# A nanobody against Sphingomonadales flagellin

The target is flagellin from Sphingomonadales, possibly a single domain of it: MLAFTDPREAYRRSEIEARIQGIGDPGELVRICIEQVVGGLGLALITNKRPDPAARSKALSRALSALIALEMGVDQSAPLAPALMQLYGAAKRSILDSVISFDSEMLGRVRADFVEIGRTLKNA

The starting nanobody, numbered sequentially rather than by an antibody scheme: QVQLQESGGGLVQPGGSLRLSCAASGTTVSLLAMGWYRQAPGKERELVASILLKTITNYAESVEGRFTISRDNVKNTLYLQMNSLKPEDTAMYYCRDEITKSWGQGTQVTVSS

Predicted starting complex, target first:
């Protein structure tokens, strides 16, 4: 754990902290986290053409933090829980692997999956 | 709002196969997160298979290796391919959209000699 005792505390110190503070609806928190995964991966992918190691690291960290929050929010009794844990786990592993060896193709596929999720949640 | 209609059930001998279909319609149809459930007489409804996106699938232990869930986004249809059917698979089968919590009406599968 970073300097925080609660995963939500680590998340509250991120650039999306102000957006989360006003949310009473768990579904809205999920939508915000999905947007942060998409945005963080998008910013990281830009560095493939305009190298910026600090920006890449920050972008990947933002996506990873959002995935940790999504994972913590999974209702383990829900029918989709195993599928969601598999999705979030695979995405986290893809990000961590890219810290060592950046794989823009893999991260692009991960981002596309979360774009589809975000689009579906907005339409629902 | 999504509406779901199952089809493809019927009577089959042990060892046989059936393919169930779940046609989705409504204002905004995505099939992002779908499940197949079944309910035998006197038992609780149980999850049989689920699919998230196109490729993340999960199965009940009792059907793993025999059943395959899939979806066709062009036809807005969810499928359950059921092979090596056993009498224990006899149940009413339902599809569910896990985002909207919508249920279909069900289709009966009966596995009997």
């Amino acid at each position: 754990m970073l300097a925080f005792t609660d995963p939500r505390e680590a998340y509250r110190r991120s650039e999306i902290e102000a957006r989360i503070q006003g949310i009473g609806d768990p579904g809205e928190l999920v939508r915000i986290c999905i947007e942060q995964v998409v945005g963080g991966l998008g910013l990281a992918l830009i560095t493939n053409k305009r190298p910026d190691p600090a920006a890449r690291s920050k972008a990947l960290s933002r996506a990873l933090s959002a995935l940790i929050a999504l994972e913590m929010g999974v209702d383990q009794s829900a029918p989709l829980a195993p599928a969601l844990m598999q999705l979030y786990g695979a995405a986290k592993r893809s990000i961590l692997d890219s810290v060592i060896s950046f794989d823009s193709e893999m991260l692009g596929r991960v981002r596309a999956d979360f774009v589809e999720i975000g689009r579906t949640l907005k339409n629902a | 709002q999504v509406q779901l209609q199952e089809s493809g059930g019927g009577l089959v001998q042990p060892g046989g196969s059936l393919r169930l279909s779940c046609a989705a319609s409504g204002t905004t149809v995505s099939l992002l997160a779908m499940g197949w459930y079944r309910q035998a007489p006197g038992k609780e409804r149980e999850l049989v298979a689920s699919i998230l996106l196109k490729t993340i699938t999960n199965y009940a232990e009792s059907v793993e290796g025999r059943f395959t869930i899939s979806r066709d986004n062009v036809k807005n249809t969810l499928y359950l391919q059921m092979n090596s059917l056993k009498p224990e698979d006899t149940a009413m089968y339902y599809c569910r959209d896990e985002i909207t919590k919508s249920w279909g009406q069900g289709t009966q599968v009966t596995v009997s000699s």

All structures and effects described here come from comparing computed predictions, not from measurement.

## The margins of CDR2 and CDR3

The first trial changes the nanobody's threonine 55 to aspartate, in CDR2, and the modelled interaction gets much weaker than that of the starting design, our reference. Neither side chain makes a steady contact with flagellin, so the contacts do not explain the loss. An indirect effect of the new charge, or of a changed loop shape, is possible.

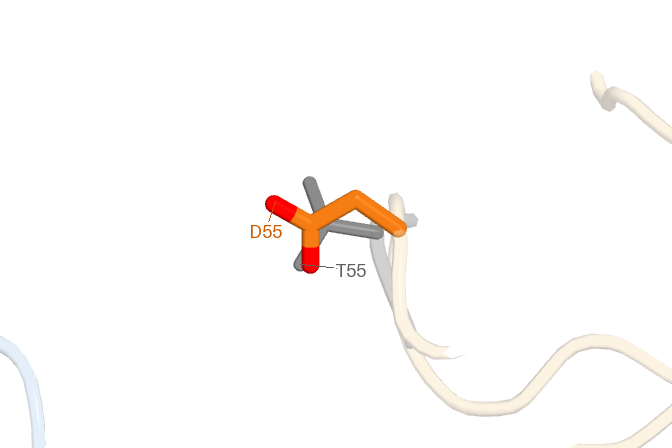
Threonine 55 to aspartate, with the old side chain in gray and the new in orange; target residues would be blue, but none is close enough to be drawn. Here and below, any dashes link polar atoms that lie close in one sampled model; a bond that most other predictions lack is treated as absent in the text.

The next trial takes isoleucine 99 to proline, in CDR3, and gives a weaker modelled interaction. Ile99 only grazes the target's Ala124, whereas Pro99 rests against its Thr120. Proline restricts the backbone and has no amide hydrogen to donate, which may cost this short loop more than the contact returns. The starting design remains the reference.

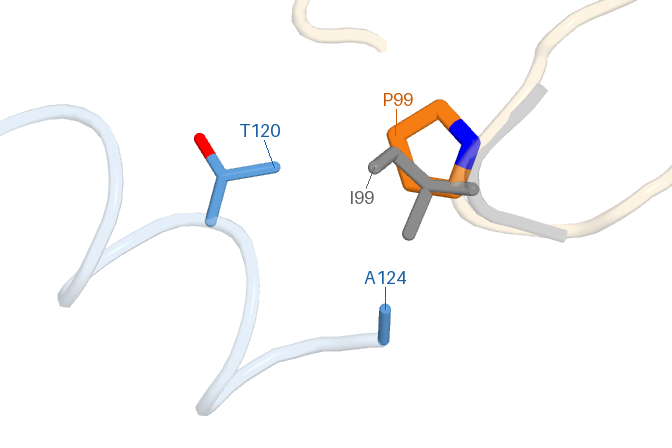
Isoleucine 99 to proline, beside the target's Thr120 and Ala124.

Four mutations then go in together: alanine 33 to glycine in CDR1, lysine 54 to arginine and threonine 55 to aspartate in CDR2, and lysine 101 to leucine in CDR3. The modelled interaction weakens greatly, and none is kept. In the reference, Ala33 lies against the target's Leu80, while the other three have no steady partner. The variant cannot be placed on flagellin with confidence, so there are no new contacts to read. Asp55 is a suspect, given the first trial, but the blame cannot be apportioned.

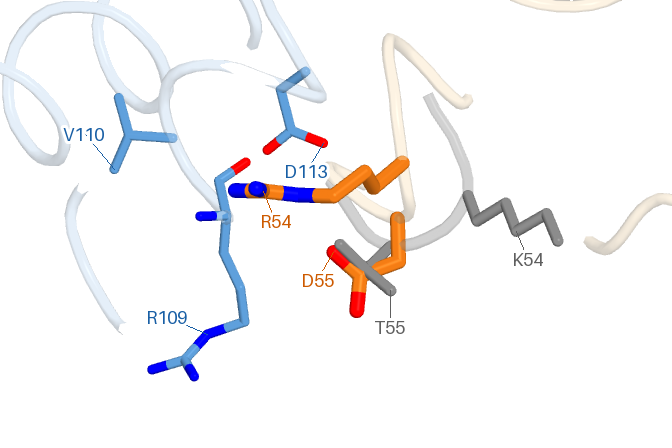
Lysine 54 to arginine and threonine 55 to aspartate, with the variant laid onto the reference pose near the target's Arg109, Val110 and Asp113.

## CDR1 between Leu80 and Thr120

Changing leucine 32 to glutamate, in CDR1, makes the modelled interaction much weaker. Leu32 lies along a target helix, against Glu116, Ile117 and Thr120, and with Glu32 no reliable binding mode emerges. The likely trouble is charge: a carboxylate here would sit next to that of Glu116 and be partly shielded from water by Ile117. The reference keeps its leucine.

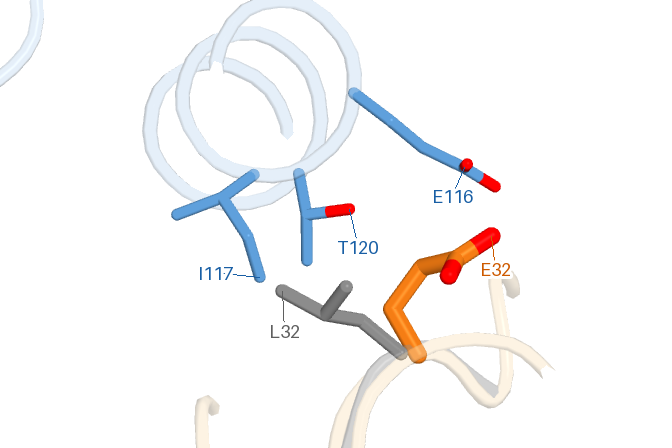
Leucine 32 to glutamate, with the target's Glu116, Ile117 and Thr120.

The next trial combines valine 29 to threonine, leucine 32 to asparagine and alanine 33 to glycine, all in CDR1, with threonine 55 to aspartate. The modelled interaction gets stronger, and this variant becomes the reference with all four mutations.

Asn32 gives up the leucine's contact with the target's Ile117, but stays against Glu116 and Thr120 and hydrogen bonds to both, as a neutral amide is well suited to do. Gly33 only brushes the target's Leu80, and positions 29 and 55 still have no steady contact. Elsewhere, the nanobody's Leu52 now reaches Ile117 and its Glu98 reaches Pro79, suggesting a small change in seating. This trial alone cannot credit any one mutation. It does show that Asp55, so costly by itself, can be carried in a different setting.

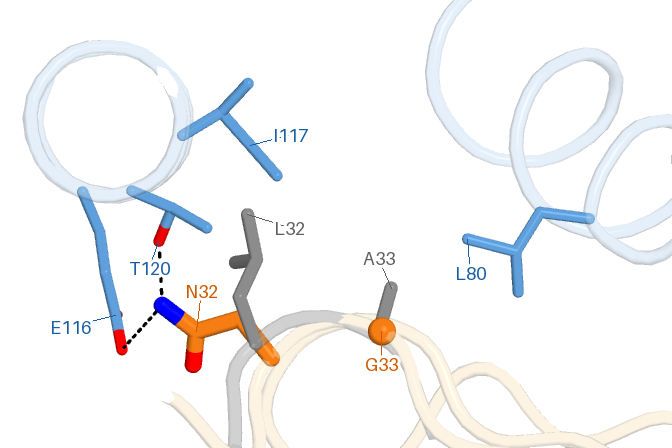
Leucine 32 to asparagine and alanine 33 to glycine, with the target's Leu80, Glu116, Ile117 and Thr120.

Reverting asparagine 32 to leucine leaves the modelled interaction essentially unchanged. The hydrogen bonds go, Leu32 again lies against the target's Glu116, Ile117 and Thr120, and the nanobody's Leu52 loses touch with Ile117. Polar bonding and hydrophobic packing seem to be about an even trade here, so the asparagine is not needed for the preceding gain. The reference retains Asn32.

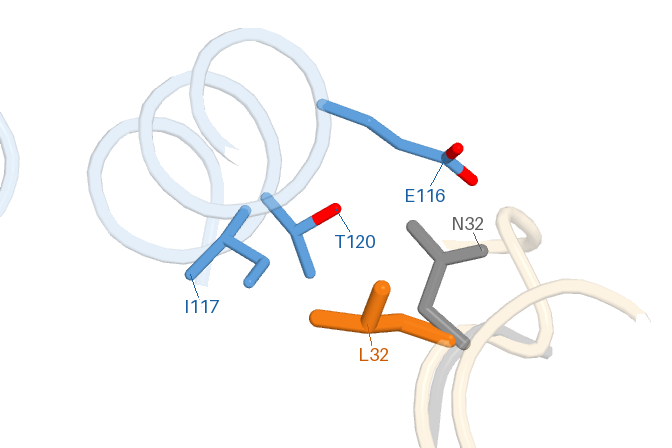
Asparagine 32 to leucine, with the target's Glu116, Ile117 and Thr120.

With glycine 33 to alanine, another reversion, the modelled interaction becomes much weaker. Both residues make only glancing contact with the target's Leu80, so the contacts offer no explanation. Perhaps the loop now needs a backbone conformation that glycine adopts more easily, or has no room for a methyl group. Gly33 clearly matters in this background and stays, although the starting design accommodates alanine.

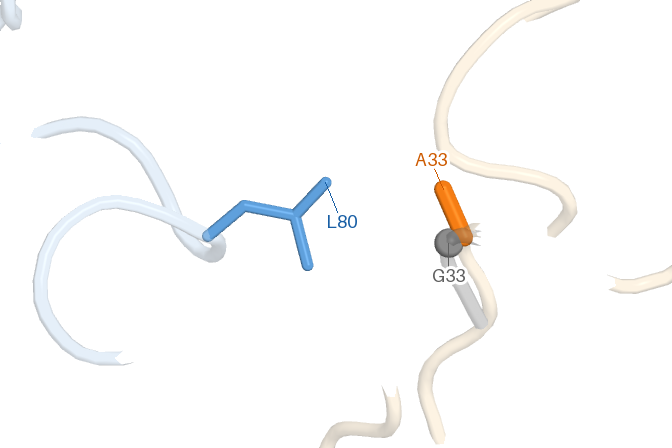
Glycine 33 to alanine, beside the target's Leu80.

## CDR2 and CDR3 over Pro79 to Leu87

Mutating isoleucine 56 to arginine, in CDR2, weakens the modelled interaction sharply. Ile56 covers Ala83, Gln86 and Leu87 on a target helix. Arg56 keeps only Leu87 of these and forms a salt bridge with the target's Asp113, while the nanobody's Asn32 no longer packs against Glu116. An ion pair near solvent often earns little, because both charges must shed water to form it. Here it apparently cannot replace the close fit of a branched hydrophobic side chain, and Ile56 stays.

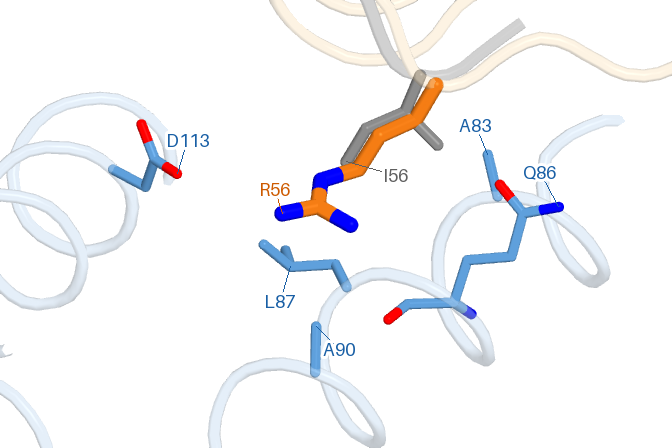
Isoleucine 56 to arginine, with the target's Ala83, Gln86, Leu87, Ala90 and Asp113.

Glutamate 98 to methionine, in CDR3, also yields a much weaker modelled interaction. Both side chains lie against the target's Pro79 and Leu80, and the variant even adds a hydrogen bond from the nanobody's Asn58 to the backbone of Ala83. Methionine looks the better match for such nonpolar partners, so the contacts do not account for the result. The glutamate, which is retained, may help to shape the nanobody's own loop.

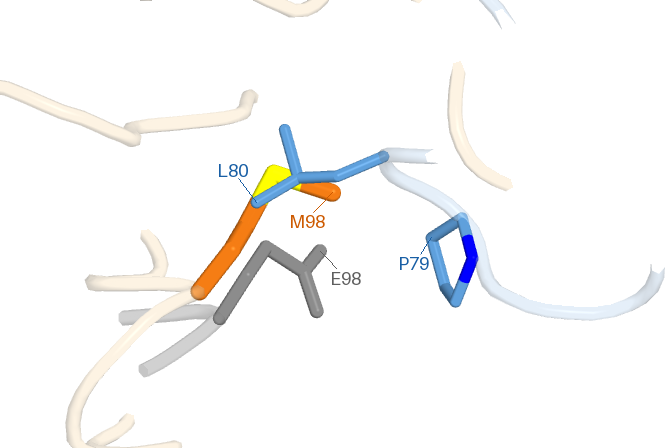
Glutamate 98 to methionine, with the target's Pro79 and Leu80.

When leucine 52 is changed to phenylalanine, in CDR2, the modelled interaction gets weaker. Leu52 bridges the target's helices, touching Ala83, Leu84 and Leu87 on one and Ile117 on the other. Phe52 keeps Ala83 and Leu84 and picks up Leu80, but loses Leu87 and Ile117. The nanobody's Asn32 also stops packing against Glu116, and its Leu53 against Asp113. The larger, flat ring probably fits this spot less well and unsettles its neighbours, and the reference is unchanged.

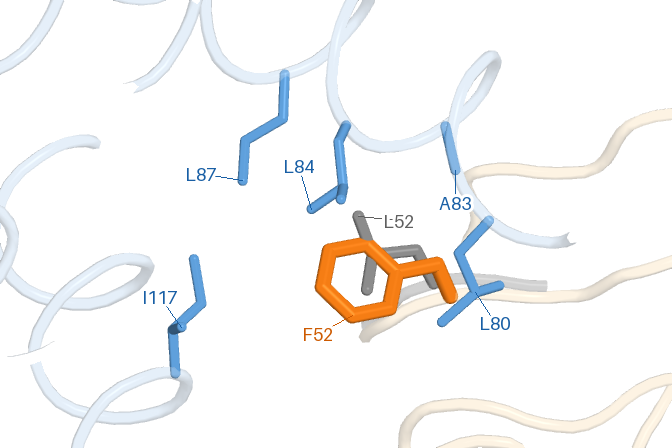
Leucine 52 to phenylalanine, with the target's Leu80, Ala83, Leu84, Leu87 and Ile117.

Back in CDR3, glutamate 98 to isoleucine leaves the modelled interaction far weaker. Where Glu98 sits against the target's Pro79 and Leu80, the variant has no trustworthy pose to inspect. A flexible hydrophobic residue and a branched one have now both fared badly here, which suggests that the carboxylate contributes something beyond packing. Glu98 again stays.

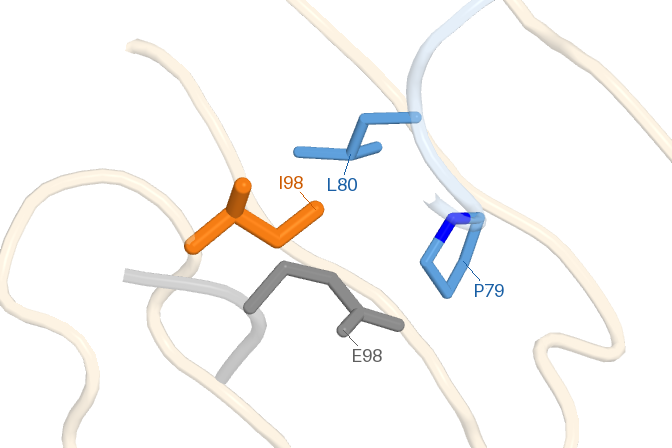
Glutamate 98 to isoleucine, with the target's Pro79 and Leu80.

## The face from Asp113 to Ala124

The trial of leucine 53 to glycine, in CDR2, produces a large weakening of the modelled interaction. Leu53 stretches from the target's Leu87 across to Asp113, Glu116 and Ile117. Gly53 makes only a faint contact with Glu116, and the nanobody settles into a different pose. The leucine, which is kept, seems to be an anchor that fixes how the nanobody sits across the helices.

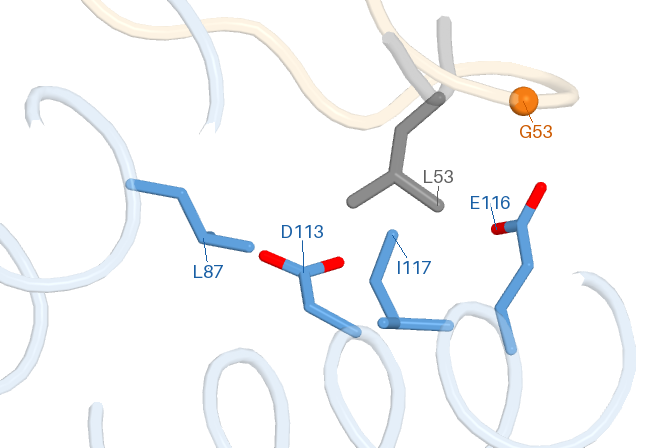
Leucine 53 to glycine, with the target's Leu87, Asp113, Glu116 and Ile117.

Serine 30 to glycine, in CDR1, strengthens the modelled interaction. Ser30 just skims the target's Thr120, and Gly30 has no steady contact at all, so no new contact at this position explains the gain. Glycine's backbone freedom may let the loop lie more comfortably along the helix. Gly30 is carried forward in the new reference.

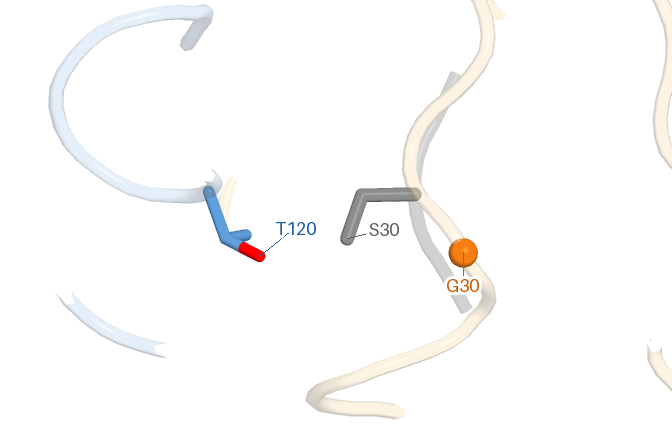
Serine 30 to glycine, beside the target's Thr120.

The next trial brings leucine 52 to isoleucine, leucine 53 to methionine and asparagine 58 to arginine in CDR2, together with threonine 100 to isoleucine in CDR3. The modelled interaction gets much weaker, and all four are dropped. In the reference, the two leucines between them cover the target's Ala83, Leu84, Leu87, Asp113, Glu116 and Ile117. Asn58 lies against Pro82 and hydrogen bonds to Gln86, and Thr100 is at the fringe, near Ala124. The variant has no dependable pose. Reshaping both central leucines at once could be responsible, but so could the long, charged arginine, and no mutation is isolated.

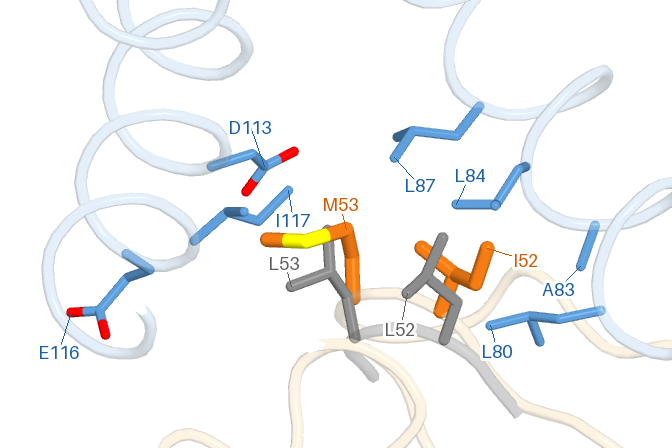
Leucine 52 to isoleucine and leucine 53 to methionine, among target residues including Ala83, Leu84, Leu87, Asp113 and Ile117.

With isoleucine 99 to phenylalanine, in CDR3, the modelled interaction grows stronger. In the current reference, Ile99 rests only on the target's Thr120. Phe99 keeps that contact and extends to Leu80 and Leu121, although the nanobody's Asn32 loses its packing against Glu116. The ring plausibly covers a hydrophobic patch between the helices that neither isoleucine nor proline reaches. This variant becomes the reference.

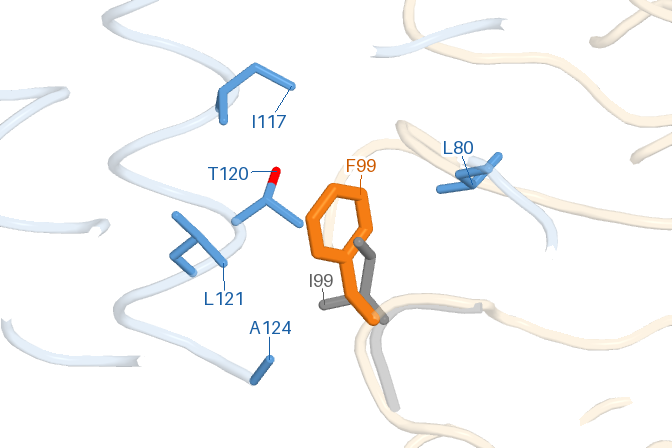
Isoleucine 99 to phenylalanine, with the target's Leu80, Ile117, Thr120, Leu121 and Ala124.

Another trial joins asparagine 32 to phenylalanine and glycine 33 to serine in CDR1 with leucine 52 to isoleucine and leucine 53 to phenylalanine in CDR2. The result is a much weaker modelled interaction, and the reference stands. No credible pose is found for the variant. Phe32 cannot make the asparagine's hydrogen bonds to the target's Glu116 and Thr120, Ser33 adds a side chain near Leu80 where even alanine is costly, and both leucines over Leu87 change shape. Crowding is a reasonable guess, though the four effects cannot be separated.

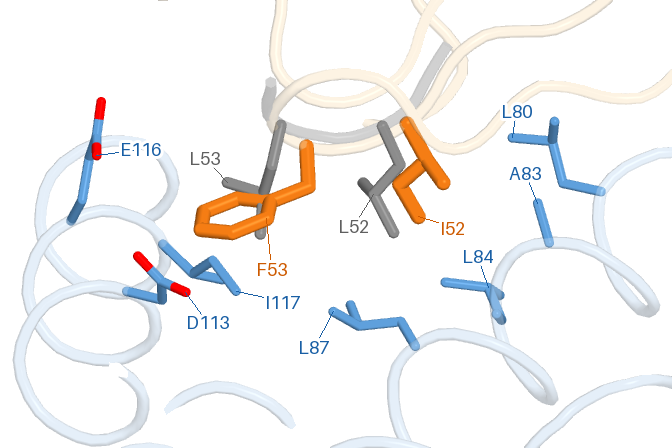
Leucine 53 to phenylalanine and leucine 52 to isoleucine, among target residues including Ala83, Leu84, Leu87, Asp113 and Ile117.

## The interface as a whole

The best design is the one that acquires Phe99: QVQLQESGGGLVQPGGSLRLSCAASGTTTGLNGMGWYRQAPGKERELVASILLKDITNYAESVEGRFTISRDNVKNTLYLQMNSLKPEDTAMYYCRDEFTKSWGQGTQVTVSS

It differs from the start by Thr29, Gly30, Asn32, Gly33, Asp55 and Phe99. Its modelled interaction is much stronger than the starting design's, and its interface is predicted with confidence. In this complex, Thr29 also lies against the target's Thr120 and makes a backbone hydrogen bond with it.

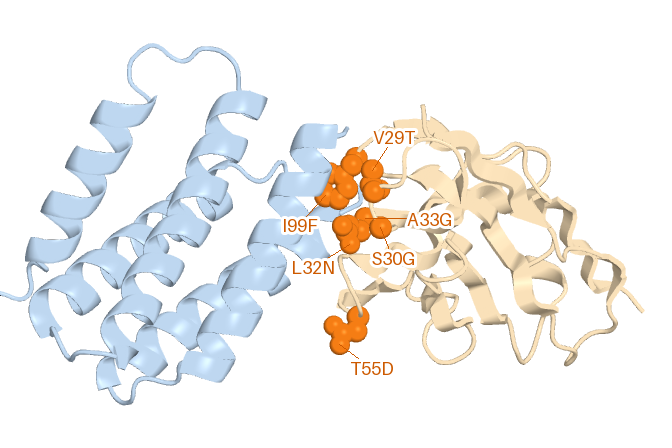
The whole final complex, with flagellin in pale blue, the nanobody in pale orange and the side chains that differ from the start as orange spheres.

The predictions favor a binder that lays well-fitted hydrophobic side chains across two target helices. The nanobody's Leu52, Leu53 and Ile56 converge on the target's Leu87 and together cover Ala83, Leu84, Gln86, Asp113 and Ile117. At binder position 99, an aromatic ring suits the patch formed by Leu80, Thr120 and Leu121. Framework Leu47 and CDR3 Glu98 meet the target's Pro79, and Thr100 rests on its Ala124. Facing Glu116 and Thr120, binder position 32 does about equally well with asparagine or leucine, and in this CDR1 glycine is preferred at positions 30 and 33.

The predictions argue against glutamate at binder position 32, phenylalanine at 52, glycine at 53, proline at 99, and methionine or isoleucine in place of Glu98. Asp55 is carried along without evidence that it helps, and is harmful on its own in the starting design. Above all, they favor preserving the aliphatic core of CDR2, even when arginine at 56 offers a salt bridge in exchange.